Student: The target is acyl carrier protein from Thiohalocapsa.

Target sequence: MDQEVCVLDSERVRDEVVAALRAVAPEVDVDALDPEVNFRDQLELDSVDYLNFVLGVERAFGVQVPALDFPRLSCLRGCLEYLGGS

Starting minibinder: SNKVEEFIRFIEELVKKSKIKADEFFESIVDGLKELPIDREEAERVIDILKELASKASSPKERRLYKFIAMLIERYLEEQ

Computed backbone of the complex, before any changes:
Amino acid sequence: MDQEVCVLDSERVRDEVVAALRAVAPEVDVDALDPEVNFRDQLELDSVDYLNFVLGVERAFGVQVPALDFPRLSCLRGCLEYLGGS
Amino acid sequence: SNKVEEFIRFIEELVKKSKIKADEFFESIVDGLKELPIDREEAERVIDILKELASKASSPKERRLYKFIAMLIERYLEEQ
């Protein structure tokens, strides 16, 4: 699988982030997801779900997110900036 | 010692809150690490205490939260 070599294409980043989100919130309506609104405000995520989401992002992108950066992955746009801007 | 106990109580209060949003929860932990600087030995004690709290937690949610906070602190120490 070539997902580890995924270029910083915004659409590919978005698809991987959405996949990680579905793993913790399978009921998510991706078409209704507002990229600038906090996931918690749009979905019924508890703190464990959010942590598992970040860990899922790490696995998908082959990265380790610094502890101080965990809160930055709180909405879709934040994820795209964090993962795409590095 | 007092910094360790203070930080543990802060974490226990956060874990017990029923209405805190997930991103506010982890932002509070991160802010606590920045504002209450503990040395490596103190941080290792916090980690051990959190793992013990996880083993004694009355709910699966609390158990997972304590384990995850311990993991965050471990990462923070590795980054120093």

Tutor: Every structure and outcome here is a computed prediction, not a laboratory measurement.

Student: Do the binder substitutions K21S, E27Q and R75N weaken binding?

Tutor: Yes, they are predicted to. They remove charges from a loop, helix 2 and helix 4, respectively. Neither design has a reliable placement on the target, so contacts cannot explain the drop.

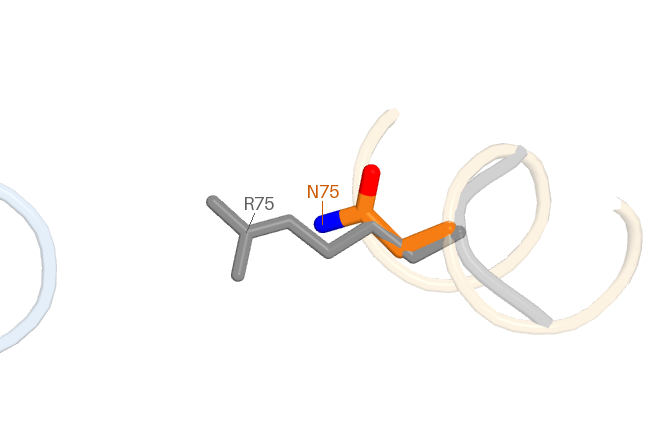
R75N with the old binder laid onto the new pose, old side chain gray and new orange; target residues, blue in close-ups, are too distant to draw. Each close-up shows one of several predicted models, with close polar atoms joined by dashes; only those that persist from model to model count as bonds in the text.

Student: Tell me whether the A22F, F68L variant gains or loses affinity.

Tutor: Neither; predicted affinity is about the same, so the parent sequence stays. The loop gains an aromatic ring and helix 4 loses one, but the binding mode remains uncertain.

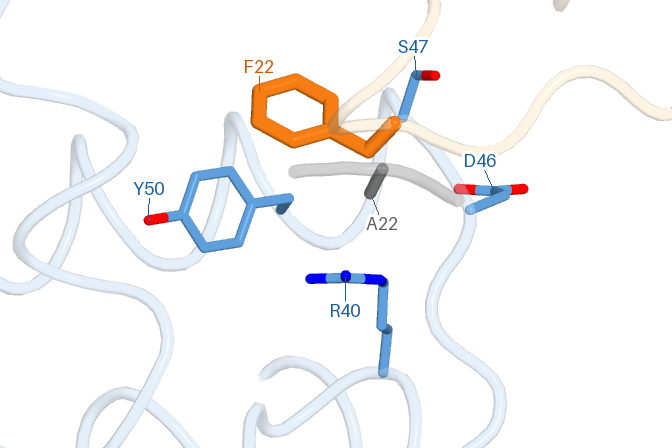
A22F with target R40, D46, S47 and Y50.

Student: Does R64M with R75S improve affinity?

Tutor: No, predicted affinity drops. Helix 4 gives up two positive charges, though without a trustworthy pose the cause is unclear.

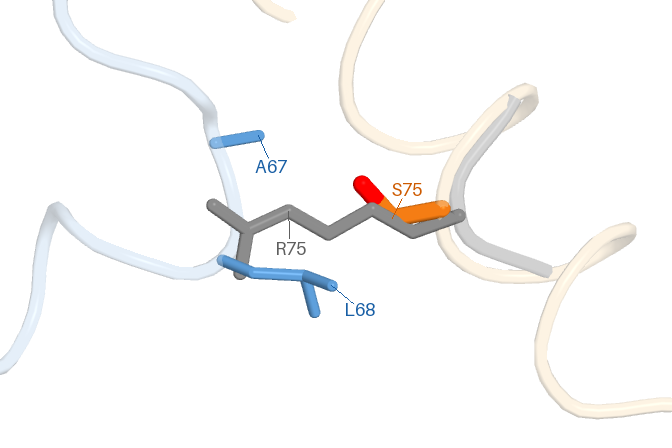
R75S with target A67 and L68, the old binder laid onto the new pose.

Student: Relative to the parent sequence, would K34R, R75E and Y76F raise or lower binding?

Tutor: Lower it, the prediction says. Helix 2 keeps its positive charge at 34, while helix 4 has a charge reversed and a hydroxyl removed. Again, there are no dependable contacts to interpret.

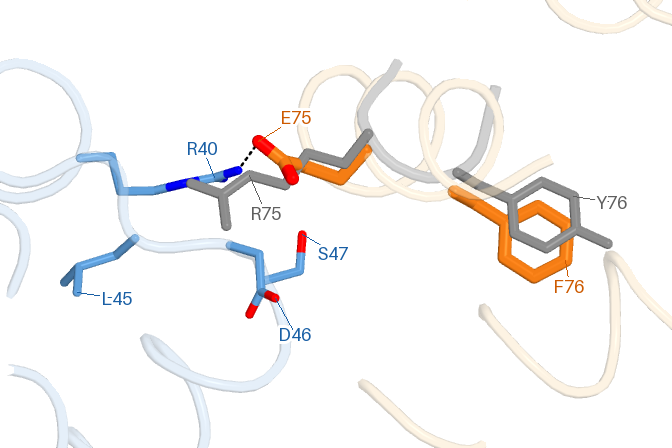
R75E and Y76F with target R40, L45, D46 and S47, the old binder laid onto the new pose.

Student: Should the F68L, E79P variant be considered a downgrade?

Tutor: Yes, a predicted downgrade, so the starting design remains the parent sequence. Proline might fray the end of helix 4, but neither substitution is isolated and the pose is unresolved.

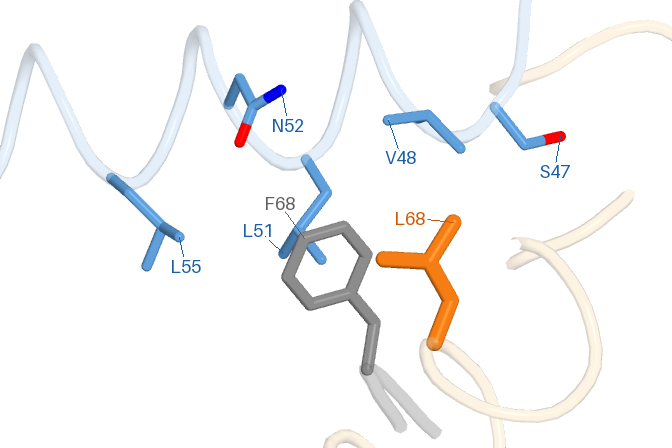
F68L with target S47, V48, L51, N52 and L55.

Student: Does F10W with K21N weaken binding?

Tutor: No, it strengthens predicted binding, and both are carried forward. The binder now settles into a defined pose. Yet W10 in helix 1 has no consistent target contact, and loop residue N21 only grazes target R40, so the contacts leave the gain unexplained.

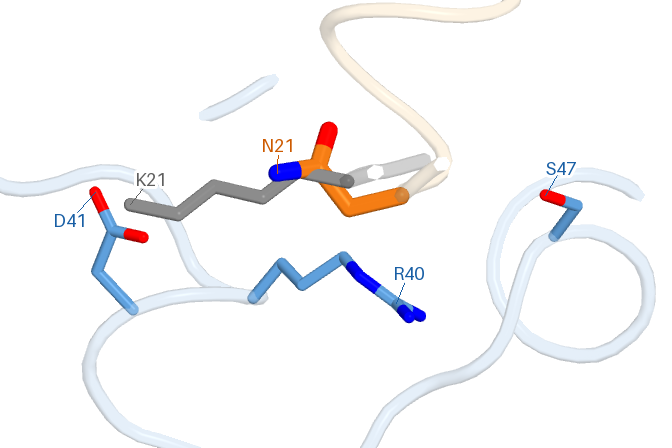
K21N with target R40, D41 and S47.

Student: Does the M71F variant gain or lose affinity?

Tutor: It gains predicted affinity and becomes the parent sequence. In helix 4, methionine only brushes target F70, whereas phenylalanine rests against target L51. The larger, rigid ring probably fills this hydrophobic patch better.

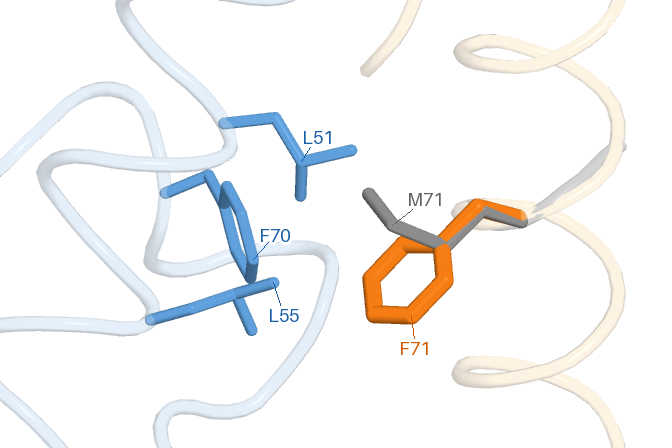
M71F with target L51, L55 and F70, the old binder laid onto the new pose.

Student: Tell me whether L65M with R75I improves affinity.

Tutor: No, predicted affinity drops sharply, and the defined pose is lost. Both sit in helix 4. Binder L65 hardly reaches target S47, but R75 forms a salt bridge with target E58, lies against Q64 and A67, and hydrogen-bonds to the V65 backbone. Isoleucine's side chain can make neither polar interaction, so R75I is the likelier cause, though it is not isolated.

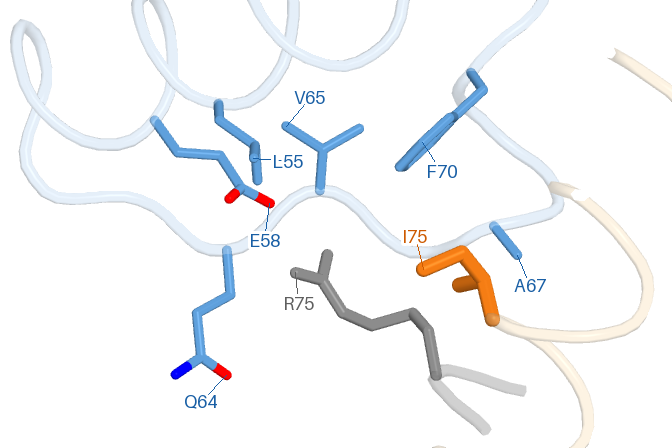
R75I with target L55, E58, Q64, V65, A67 and F70.

Student: Would R64N, E78S and E79D be expected to raise or lower binding?

Tutor: They are expected to raise it, and all three helix 4 substitutions are kept. Position 64 trades a salt bridge with target D46 for a hydrogen bond and stays against V48. Position 78 still skims target Q64, and 79 still meets target P66 and hydrogen-bonds to the A67 backbone. Such similar contacts do not reveal which substitution helps.

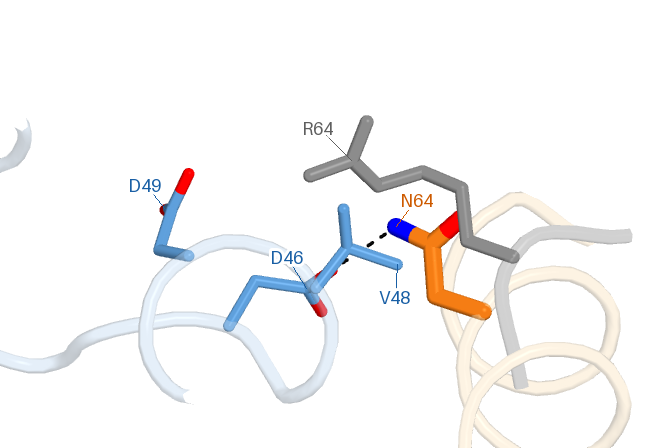
R64N with target D46, V48 and D49.

Student: Is the N64E, F71E variant a downgrade from the parent sequence?

Tutor: Yes, a large predicted downgrade, with no reliable pose. In the parent sequence, N64 hydrogen-bonds to target D46, and F71 covers target L51 and F70. Glutamates would put a like charge beside D46 and bury another in a hydrophobic patch; either could be costly.

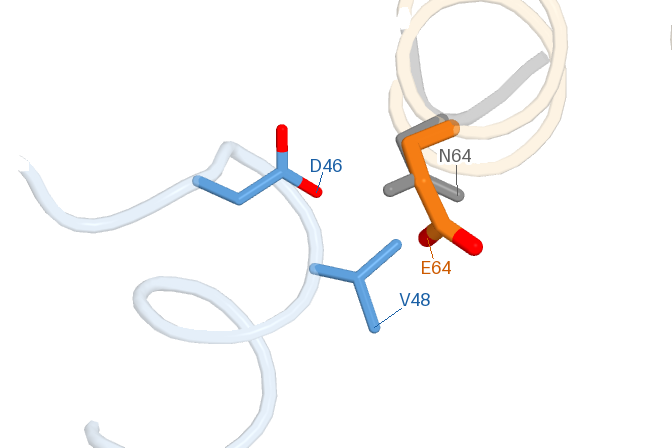
N64E with target D46 and V48, the variant laid onto the earlier design's pose.

Student: Does L33V with F71H weaken binding?

Tutor: Yes, predicted binding is far weaker, and the placement becomes uncertain. Binder L33 in helix 2 normally touches target L68, and F71 touches target L51 and F70. Valine is shorter and histidine more polar, so both may erode hydrophobic packing.

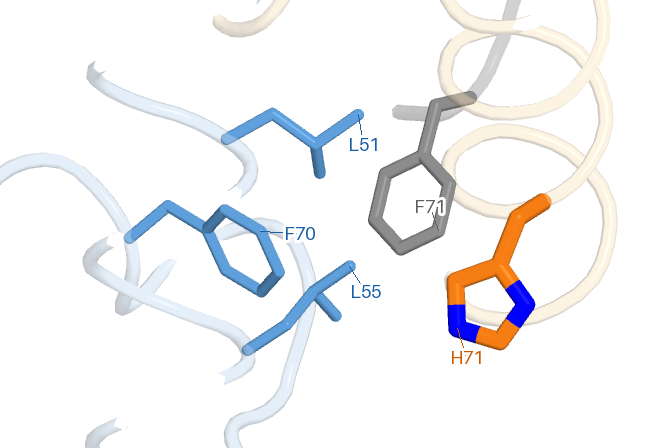
F71H with target L51, L55 and F70.

Student: Tell me whether the N64D variant gains or loses affinity.

Tutor: It loses predicted affinity. Aspartate still meets target V48 but lacks the amide that can donate a hydrogen bond to target D46, and probably repels that residue, as glutamate might. Elsewhere, binder F26, F68 and L72 lose contact with target P71, Y50 and A67, respectively.

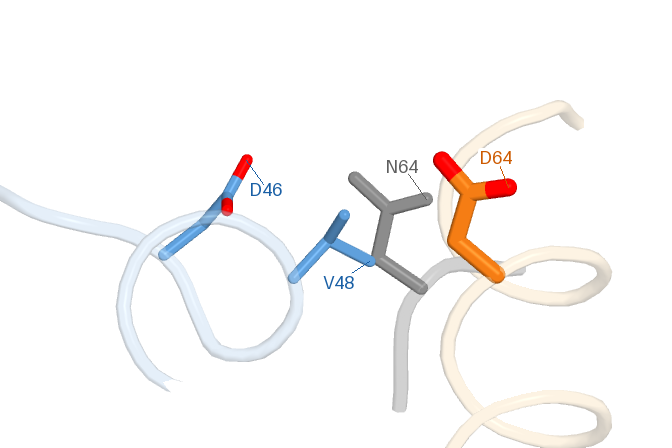
N64D with target D46 and V48.

Student: Does A22N with K67I improve affinity?

Tutor: Yes, predicted affinity improves, and both join the parent sequence. Loop position 22 stays against target R40 and adds a hydrogen bond to D41. In helix 4, isoleucine nestles against target V48, which lysine scarcely reaches. The new polar link, the nonpolar fit or both may contribute.

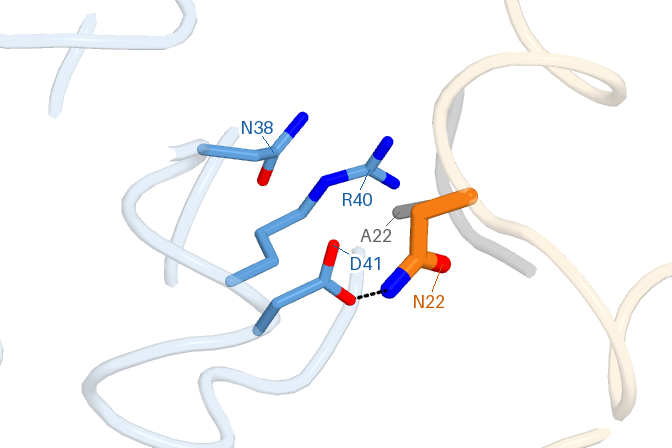
A22N with target N38, R40 and D41.

Student: Would R75L with Y76W raise or lower binding?

Tutor: Lower it greatly, by prediction, leaving no dependable pose. Leucine cannot replace arginine's bonds to target E58 and the V65 backbone, and tryptophan may fit poorly where binder Y76 meets target L68. Every variant replacing R75 fares worse, though always with other substitutions alongside.

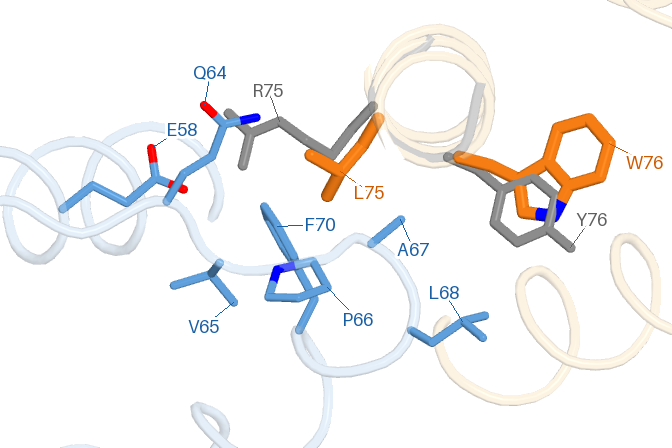
R75L and Y76W with target E58, V65, A67 and L68, the variant laid onto the earlier design's pose.

Student: Should D23R be considered a downgrade?

Tutor: No, essentially a lateral move in predicted binding, and it is not kept. D23 in helix 2 hydrogen-bonds to target N38 but sits near the negative D41. Arginine makes no lasting contact, and binder F26 loses touch with target R40. Relief from repulsion may offset those losses.

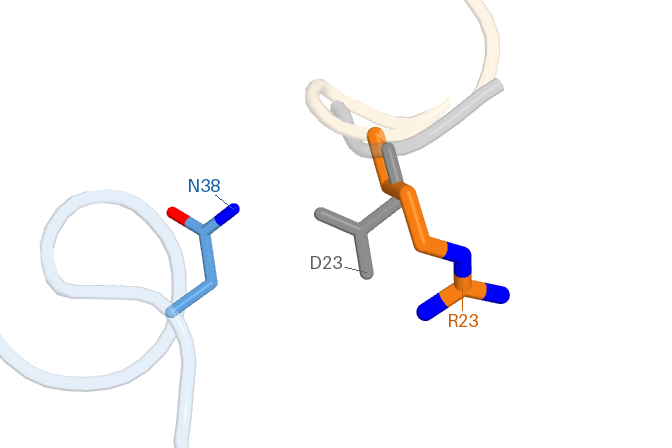
D23R with target N38.

Student: Does N22G with F26L weaken binding?

Tutor: No, it strengthens modelled binding, and both are kept. Glycine gives up the contact with target R40 but hydrogen-bonds to D41 through the backbone. In helix 2, position 26 keeps target Y50 and P71 and exchanges R40 for F70. Binder D23 and V30 also gain packing against target N38 and L68, respectively. Perhaps the smaller residues let this region sit closer.

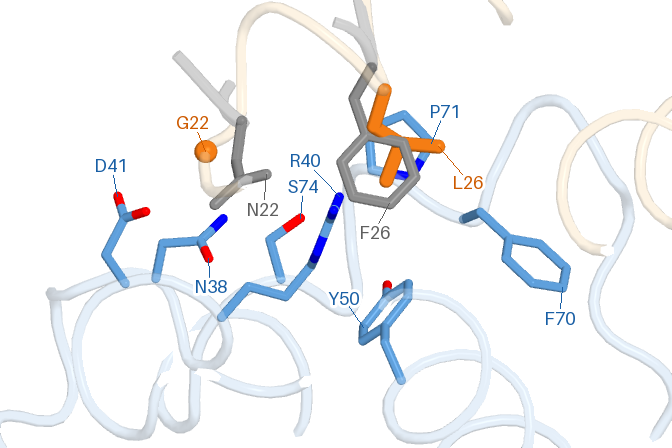
F26L and N22G with target N38, R40, D41, Y50, F70 and P71.

Student: Does the V30Y, F68L variant gain or lose affinity?

Tutor: It loses a great deal of predicted affinity. In helix 2, position 30 keeps target P71 but shifts from L68 to F70. Binder F68 contacts target S47, Y50, L51 and F70, while leucine there retains only S47. Binder L26 also loses target F70 and P71, and binder L72 loses target A67. The bulky tyrosine may wedge the surfaces apart, or the leucine may leave a gap.

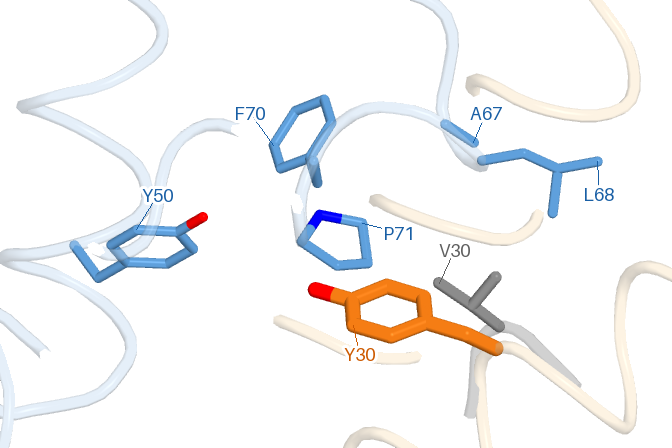
V30Y with target Y50, A67, L68, F70 and P71.

Student: Tell me whether K3E with F68L improves affinity.

Tutor: No, predicted affinity is about steady, and the parent sequence stays. Position 3 in helix 1 has no persistent target contact either way. Leucine at 68 keeps target S47 and L51 but loses Y50 and F70, and binder L26 loses target F70 too. That this is tolerated suggests the previous loss comes from V30Y, alone or combined with F68L.

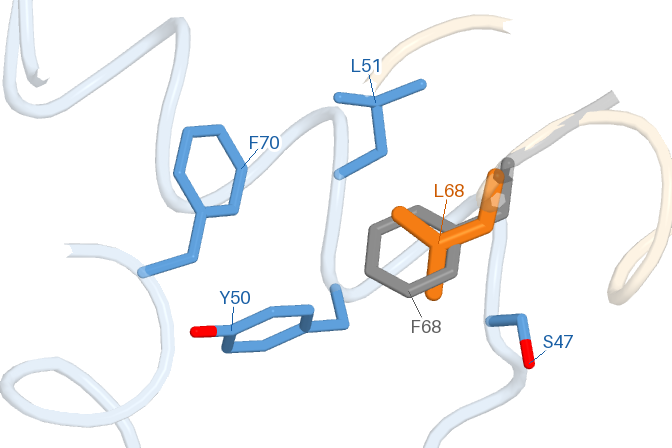
F68L with target S47, Y50, L51 and F70.

Student: Which design is best overall?

Tutor: The one carrying F10W, K21N, A22G, F26L, R64N, K67I, M71F, E78S and E79D. It is predicted to bind far better than the start, with a confidently modelled interface.

Its sequence: SNKVEEFIRWIEELVKKSKINGDEFLESIVDGLKELPIDREEAERVIDILKELASKASSPKERNLYIFIAFLIERYLSDQ

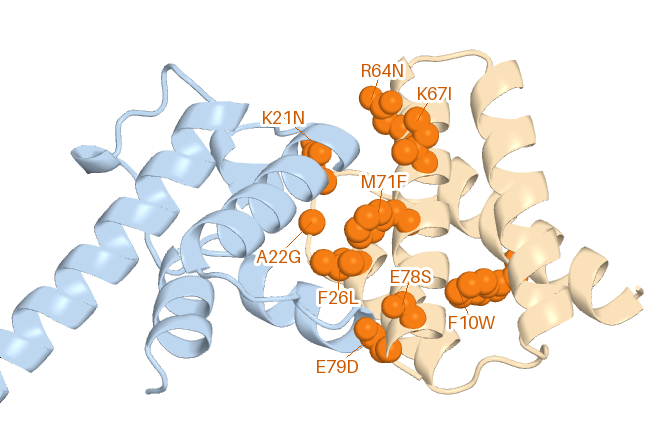
The final complex, target pale blue and binder pale orange, with side chains that differ from the start as orange spheres.

Student: What does this target want from a binder?

Tutor: The predictions favor a hydrophobic center built from helices 2 and 4. Binder F71 covers target L51, L55 and F70, and is the one gain traced to a single substitution. Around it, binder L26 meets target Y50, F70 and P71, I67 meets target V48, L72 meets target A67 and F70, and V30 and Y76 meet target L68. Binder position 68 appears to accept phenylalanine or leucine.

At the edges, they favor polar partners: arginine at 75 for target E58 and the V65 backbone, a hydrogen-bond donor such as asparagine at 64 for target D46, and a loop with glycine at 22 that hydrogen-bonds to target R40 and D41. They disfavor a negative charge at 64 and, judging only from combined substitutions, polar residues at 71, bulk at 30 and the loss of R75.